# Mutations in a minibinder against a Mucilaginibacter domain

A flat stretch of β-strands poses a chemical problem for a helical binder, which must cover exposed nonpolar groups while accommodating the polar backbone and charges around them. This site, on a gliding motility-associated C-terminal domain-containing protein from Mucilaginibacter, combined aromatic and aliphatic side chains with nearby arginines and lysines. All structures and binding effects described here were computed, and none was measured.

Target sequence: FNNLYYPESLSEPSPYIALNEDGISVNRGLSPNGDGINDILMIKGITRYPDNKLMIMSRSGELVYEIKGYDNSNKVFDGHSNKTGAMQLPGTYFYSLDYSANGIAKHKTGFIVLKY

Starting binder, 66 residues: SSSSSSDEEELQRIVVEDIKNLPENIKKKAIEFIIKILKEAVKNGDIPPAEGAPLIKIAEELLAKL

Predicted starting complex, target first:
């Protein structure tokens, strides 16, 4: 598999997409408008750690999305809450990603900006 | 890294406005949550301090006014 990086990330400037020590980064922008760019929340490197849990909270701290085994394909956040089914309003969201790397529990947090 | 042109500035501006425009009835609790998340992210290296520190400062200033 010789295309490990995503073509859309090569074609546009991306603010602060830095890999951590486990090779994971979470995209800051999510724009699920069907243009093939940031239509899902990309978590680069996450498929190496299938034992993971992603939580996404609104700016008020309300849990709007929660999934085990995030994989950038079958289990993805595209702006719809899997708690209510509702498309989330544009704006700032916060994530909590837990994963296991070589048997060690790891935790990553940050923010995501949702636009349409 | 240094502030780039419009994209990084726009994302940061959106986050700041969303913190400022929180609904009054949840504003204190929500800002406390945001500060906690941002401080953890900076501490863990998940967000660069140059990005996280201005956001934390704004959130703490808003919290102090409540």
């Amino acid at each position: 598999f010789n295309n490990l990086y995503y073509p859309e990330s090569l074609s546009e400037p991306s603010p602060y997409i830095a890999l951590n020590e486990d090779g994971i980064s979470v995209n800051r922008g999510l724009s699920p408008n069907g243009d093939g760019i940031n239509d899902i929340l990309m978590i680069k490197g996450i498929t190496r750690y299938p034992d993971n849990k992603l939580m996404i909270m609104s700016r008020s701290g309300e849990l709007v999305y929660e999934i085990k085994g995030y994989d950038n394909s079958n289990k993805v956040f595209d702006g719809h809450s899997n708690k209510t089914g509702a498309m989330q309003l544009p704006g700032t969201y916060f994530y909590s990603l837990d994963y296991s790397a070589n048997g060690i529990a790891k935790h990553k947090t940050g923010f995501i900006v949702l636009k349409y | 890294s240094s502030s780039s042109s419009s994209d990084e500035e726009e994302l940061q501006r959106i986050v700041v406005e969303d913190i400022k425009n929180l609904p009054e009835n949840i504003k204190k609790k929500a800002i406390e949550f945001i500060i906690k998340i941002l401080k953890e992210a900076v501490k863990n290296g998940d967000i660069p301090p140059a990005e996280g520190a201005p956001l934390i400062k704004i959130a703490e200033e808003l919290l102090a006014k409540l």

In the starting model, the binder's first helix lay against target T92, F111 and V113, and its second covered target M57, F94 and T109. Binder E10, D18, D46 and E51 formed salt bridges with target K115, R59, K108 and R28, respectively. Each mutant was made from and compared with the baseline, the best design up to that point. Mutations always refer to the binder.

## E8H and D46F

Predicted affinity was far lower with E8H and D46F, and the baseline was kept. E8, in the first helix, had only grazed target Y16, whereas loop residue D46 had paired with target K108 and hydrogen-bonded to the backbone of target T109. Phenylalanine can do neither, a plausible cost, but the mutant had no reliable docked structure and the two effects could not be separated.

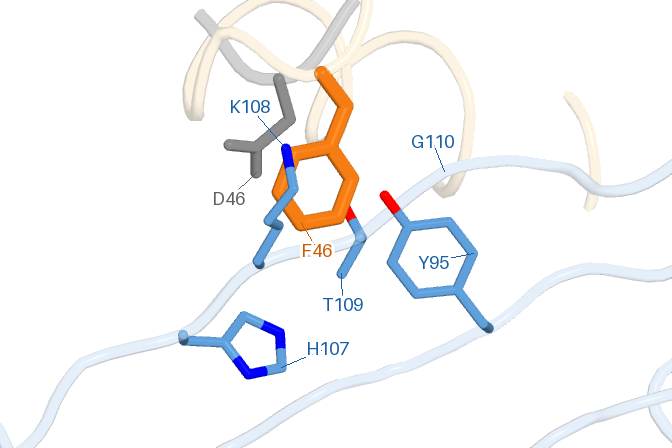
D46F is overlaid on the earlier pose near target K108 and T109, with the old side chain gray, the new one orange and target residues blue. Throughout, dashed lines are the polar contacts of just the one model drawn; some don't hold up in repeat predictions, and the text doesn't count them.

## A41L

A41L was expected to be a weaker binder and was set aside. In the second helix, alanine had rested on target T109; leucine met target F111 instead, and the binder shifted. Some contacts formed, but binder A30 and F33 left target S60 and G61, and the backbone of binder D18 lost its hydrogen bond to target R59. The bulkier side chain may have forced a less favorable placement.

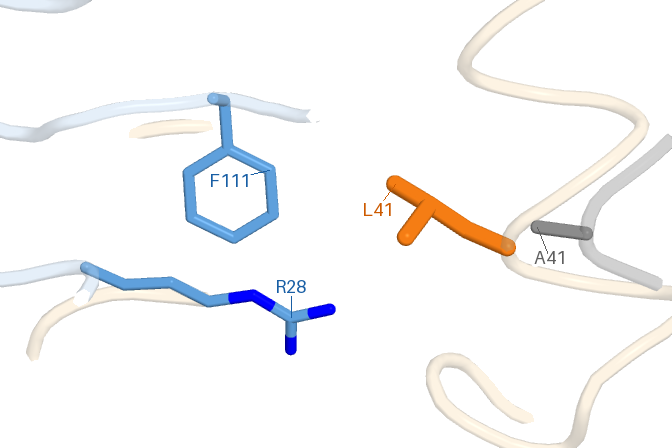
A41L is shown near target R28 and F111, with the old binder overlaid on the new pose.

## L11D and A41N

Combining L11D with A41N sharply decreased predicted affinity, so neither was retained. Like the leucine it replaced in the first helix, D11 touched target V113, and it added a salt bridge to target K115. N41 hydrogen-bonded to the backbone of target T109. These polar gains may have been outweighed by placing a charge against nonpolar valine, or by binder A30 and F33 losing touch with target S60 and M57.

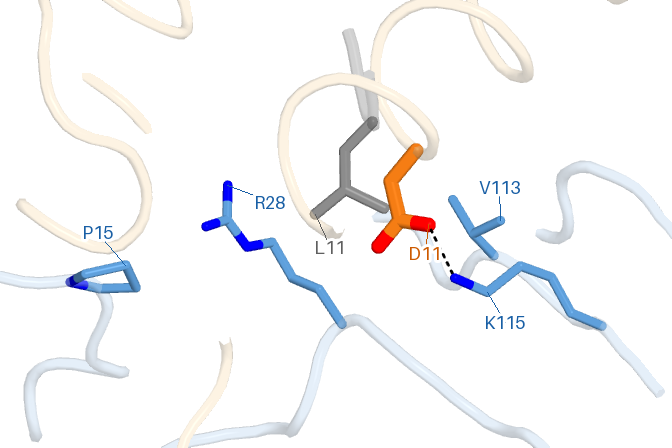
L11D is shown with target R28, V113 and K115.

## S2Y and A30F

Predicted affinity increased with S2Y and A30F, and this mutant became the baseline. Near the binder's N terminus, S2 had made no lasting contact, while Y2 lay against target G29, L30 and K115 and hydrogen-bonded to the backbone of target V113. In the second helix, A30 had reached only target S60, but F30 spanned target M57, R59, S60, G61 and F94. The pose shifted, and either ring could have helped by burying more surface.

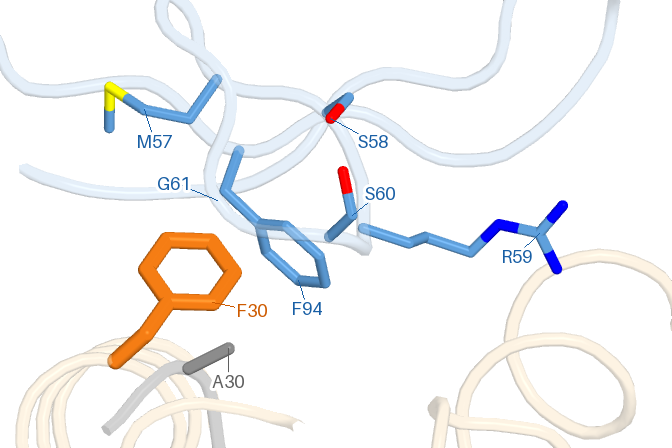
A30F is shown among target M57, R59, S60, G61 and F94, with the old binder overlaid on the new pose.

## L11Y and D46E

The L11Y and D46E mutant was expected to be a stronger binder, and both mutations were carried forward. Y11 kept leucine's contacts with target R28 and V113 and extended to K115; an aromatic face suits the long aliphatic stems of basic residues. In the shifted baseline, D46 had only a hydrogen bond from its backbone to target R28. The longer E46 kept this and restored the salt bridge to target K108. Either gain could have contributed, although binder Y2 lost contact with target G29 and L30.

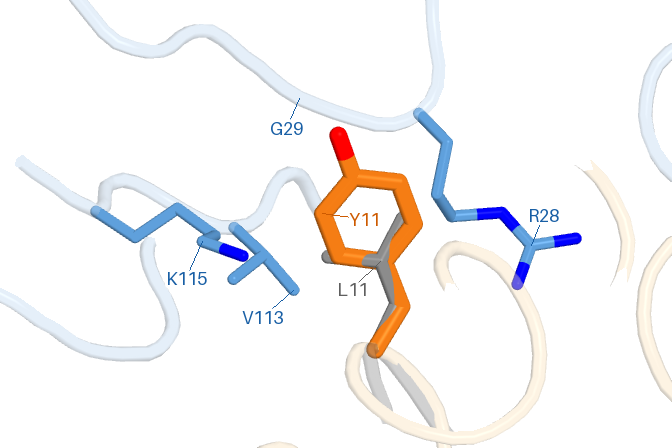
L11Y is shown with target R28, V113 and K115.

## D18E and I47L

Though chemically conservative, D18E and I47L together were predicted to be strongly deleterious and were dropped. From the first helix, D18 had paired with target R59 and hydrogen-bonded to both the side chain and backbone of target T92. E18 kept the salt bridge but lost both bonds to T92. In the loop, L47 gave up isoleucine's contact with target F111, and the pose moved. Side-chain length or branching therefore seemed to matter at one or both positions.

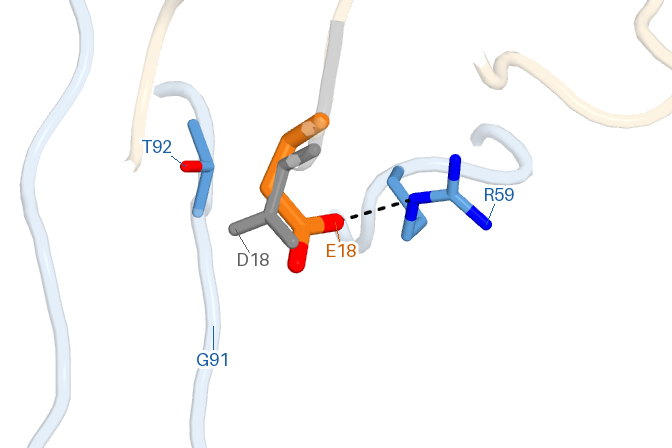
D18E is shown with target R59, G91 and T92.

## I26L and F33V

With I26L and F33V, the design was far less likely to bind, by the model, and the baseline stood. Loop residue I26 had scarcely reached target R59, while F33 in the second helix had bridged target M57 and T109. Valine is probably too short to span that gap, though the mutant could not be placed reliably and I26L may have contributed.

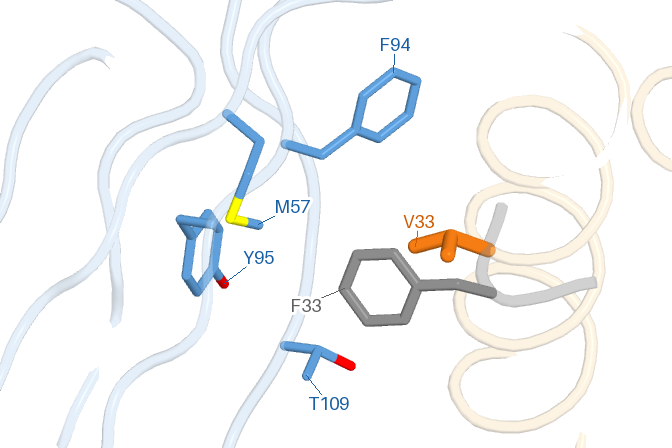
F33V is overlaid on the earlier pose near target M57, F94 and T109.

## E46Y

E46Y alone gave a much lower predicted affinity and was discarded. Glutamate had paired with target K108 while its backbone bonded to target R28; with tyrosine, no dependable complex emerged. A bulky neutral ring apparently suited this basic edge poorly. The missing salt bridge may not be the whole explanation, since an earlier baseline with D46 had docked without it.

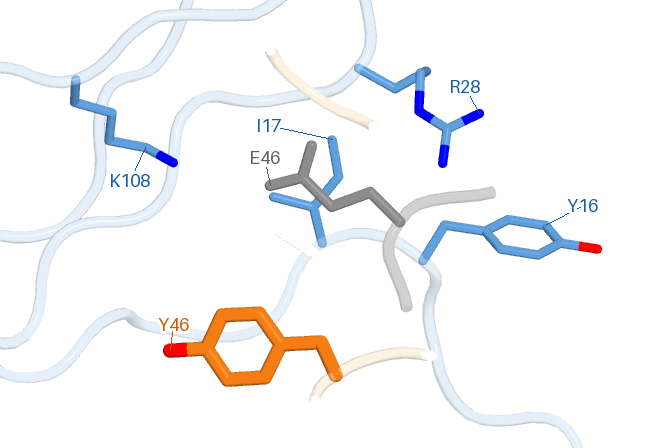
E46Y is overlaid on the earlier pose near target R28 and K108.

## P23T and E46S

Predicted affinity also fell steeply with P23T and E46S, leaving the baseline unchanged. P23 had touched target S60 and, as a proline, may have stiffened the loop between the first two helices. Serine at 46 removed the charge facing target K108 without adding bulk. The result was consistent with a preference for an acid there, but no trustworthy pose was found and P23T could also have been responsible.

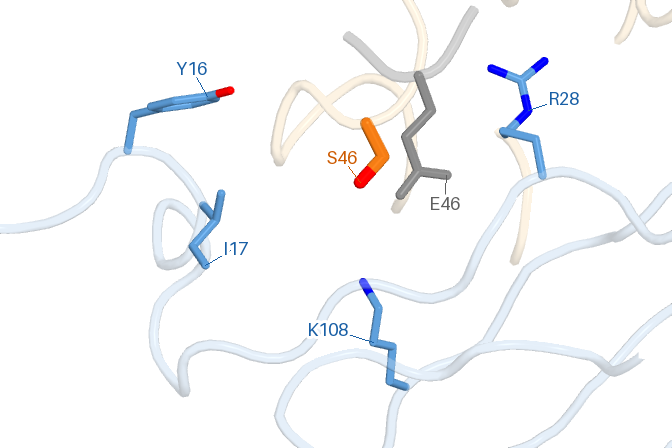
E46S is shown with target R28 and K108.

## F30Y and F33Y

The F30Y and F33Y mutant was expected to be a weaker binder and was not adopted. Of the target residues that F30 had covered, Y30 retained only G61, and Y33 kept target M57 but lost T109. The binder shifted as well. One or both added hydroxyls may have been hard to accommodate against this largely nonpolar patch.

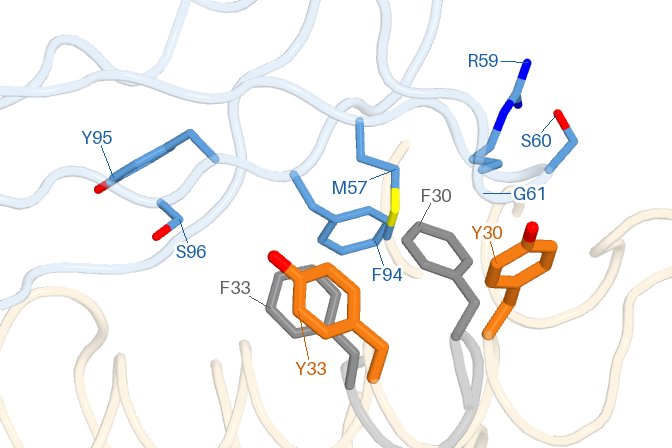
F30Y and F33Y are shown with target M57, R59, S60, G61 and F94.

## Y11M and V15F

Y11M with V15F was predicted to be highly deleterious, and neither mutation was kept. Methionine removed the ring lying across target R28, V113 and K115, while phenylalanine added bulk where V15, one helical turn away, had met target F111. Leucine had been tolerated at 11, so crowding at 15 was a reasonable suspicion, but there was no credible docked model to test it against.

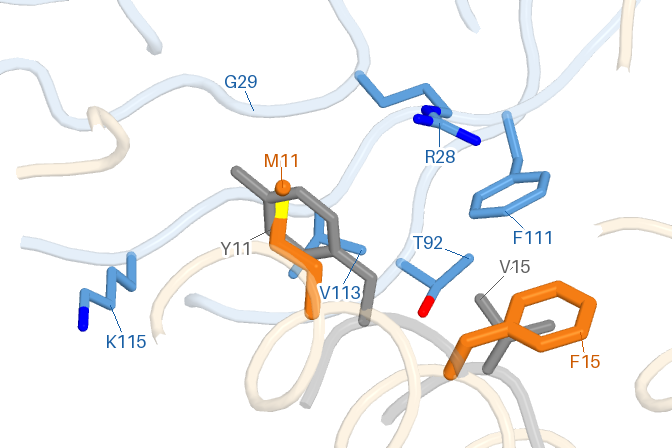
Y11M and V15F are shown with target R28, F111, V113 and K115.

## I37V

I37V was predicted to be neutral, so the baseline kept isoleucine. Valine preserved this second-helix position's contacts with target F94, T109 and G110, suggesting that isoleucine's extra carbon added little.

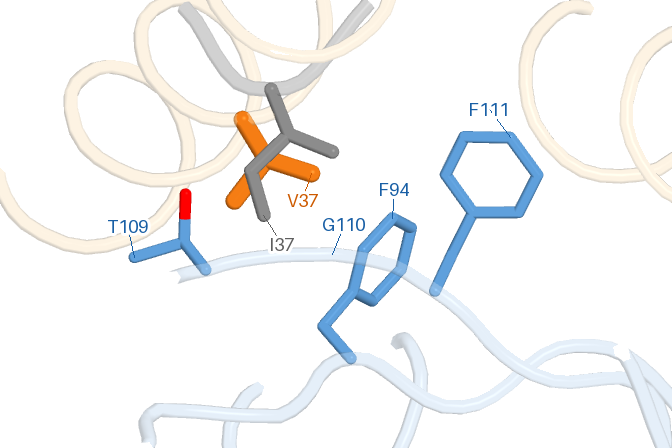
I37V is shown with target F94, T109 and G110.

## L38F

Predicted affinity was higher with L38F, which entered the baseline. Leucine, in the second helix, had only brushed target F111, whereas phenylalanine lay against both target F94 and F111. Binder I37 also gained contact with F111, and binder V15 with target T92. The ring probably filled spare room between the two aromatic side chains, burying more nonpolar surface.

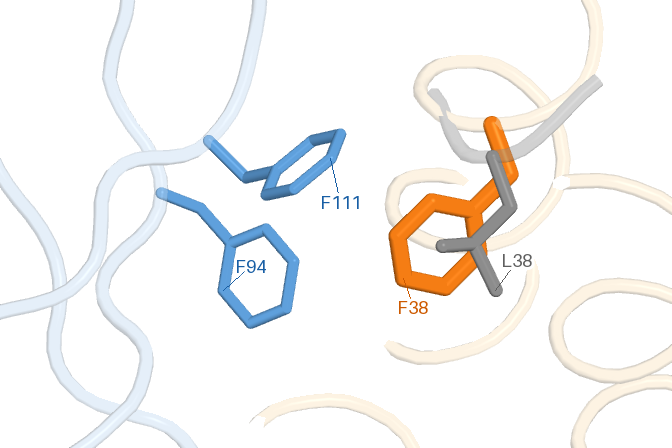
L38F is shown with target F94 and F111.

## I37V and A41N

Together, I37V and A41N left predicted affinity about the same and were not carried forward. V37 kept target T109 and G110 but lost F94 and F111. A41 had hardly touched target F111, and N41 again hydrogen-bonded to the backbone of target T109. Tolerance of asparagine here pointed to L11D as the likelier cause of the earlier loss, although the baselines differed.

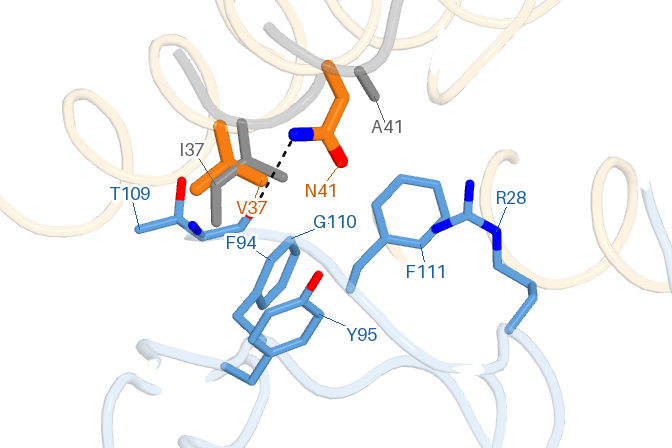
I37V and A41N are shown with target F94, T109, G110 and F111.

## I37V in the F38 baseline

On its own, I37V again made no appreciable difference to predicted affinity, and I37 stayed. Valine kept target F94, G110 and F111 but lost T109, which formed a hydrogen bond with binder E40. The result implied that A41N had also been roughly neutral in the preceding mutant.

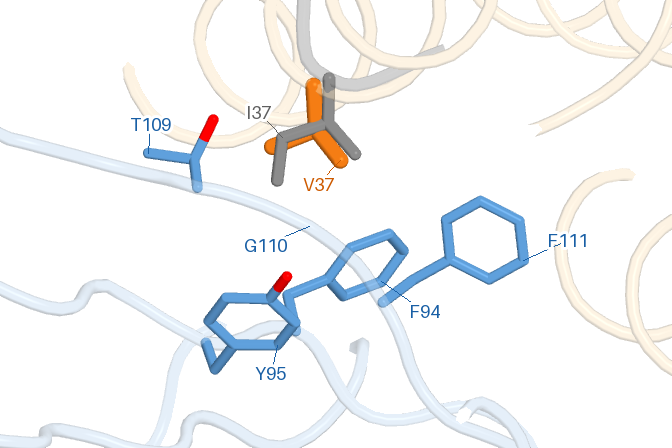
I37V is shown with target F94, T109, G110 and F111.

## F30E and I34T

The mutant carrying F30E and I34T was much less likely to bind, by the model, and was set aside. F30 had covered target M57, F94 and the R59–G61 loop, and I34, a turn along the helix, had also rested on F94. The modelled docking was unreliable, but making both positions polar presumably undermined this hydrophobic cluster, despite the nearby positive charge of target R59.

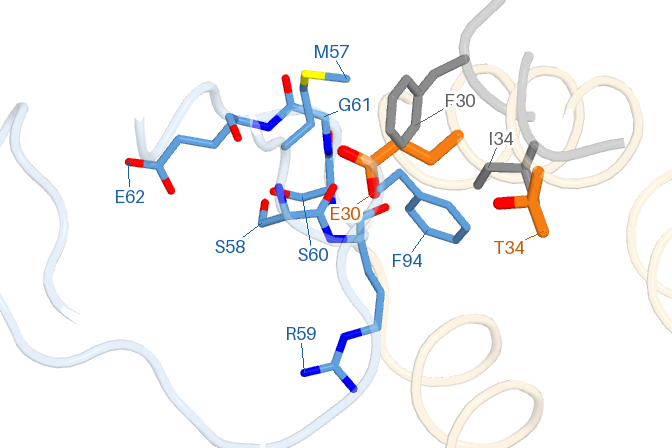
F30E and I34T are overlaid on the earlier pose near target M57, R59 and F94.

## F30V and E46F

Predicted affinity decreased greatly with F30V and E46F, and the baseline was retained. Valine offered less surface to the patch around target M57 and F94, and phenylalanine could not form a salt bridge with target K108. No convincing pose resulted. Since alanine had been tolerated at 30 and E46Y alone had been strongly disfavored, the mutation at 46 may have been enough.

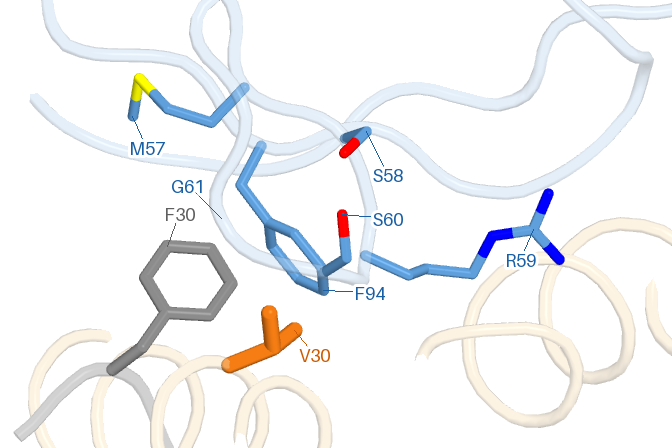
F30V is overlaid on the earlier pose near target M57, S60 and F94.

## Overall design and site preferences

The best design carried S2Y, L11Y, A30F, L38F and D46E. Its predicted affinity was far higher than that of the starting binder, and its interface was modelled with confidence.

Best binder sequence: SYSSSSDEEEYQRIVVEDIKNLPENIKKKFIEFIIKIFKEAVKNGEIPPAEGAPLIKIAEELLAKL

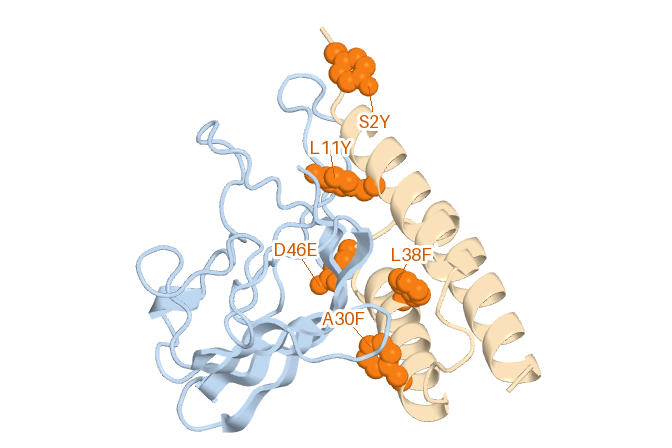
The whole complex is shown with the target pale blue, the binder pale orange and the side chains that differ from the start as orange spheres.

The predictions favored a hydrophobic center bordered by acids. Binder F30, F33, I34, I37 and F38 covered the surface formed by target M57, F94, T109 and F111, with V15 and I47 also meeting F111. Phenylalanine at 38 was the only predicted gain traced to a single mutation. F30 and Y11, the latter lying across target R28, V113 and K115, each arrived with a partner, and Y2 made no steady contact in the best design. Position 37 accepted isoleucine or valine, and 41 accepted alanine or asparagine.

At the border, the preferred design paired binder E10 with target K115, D18 with target R59 and T92, and E46 with target K108. The predictions argued against leucine at 41 and against replacing the acid at 46, most clearly with tyrosine. On the weaker evidence of double mutants, they also disfavored a charge at 11, bulk at 15, a longer acid at 18, leucine at 47, and smaller or more polar side chains at 30, 33 and 34.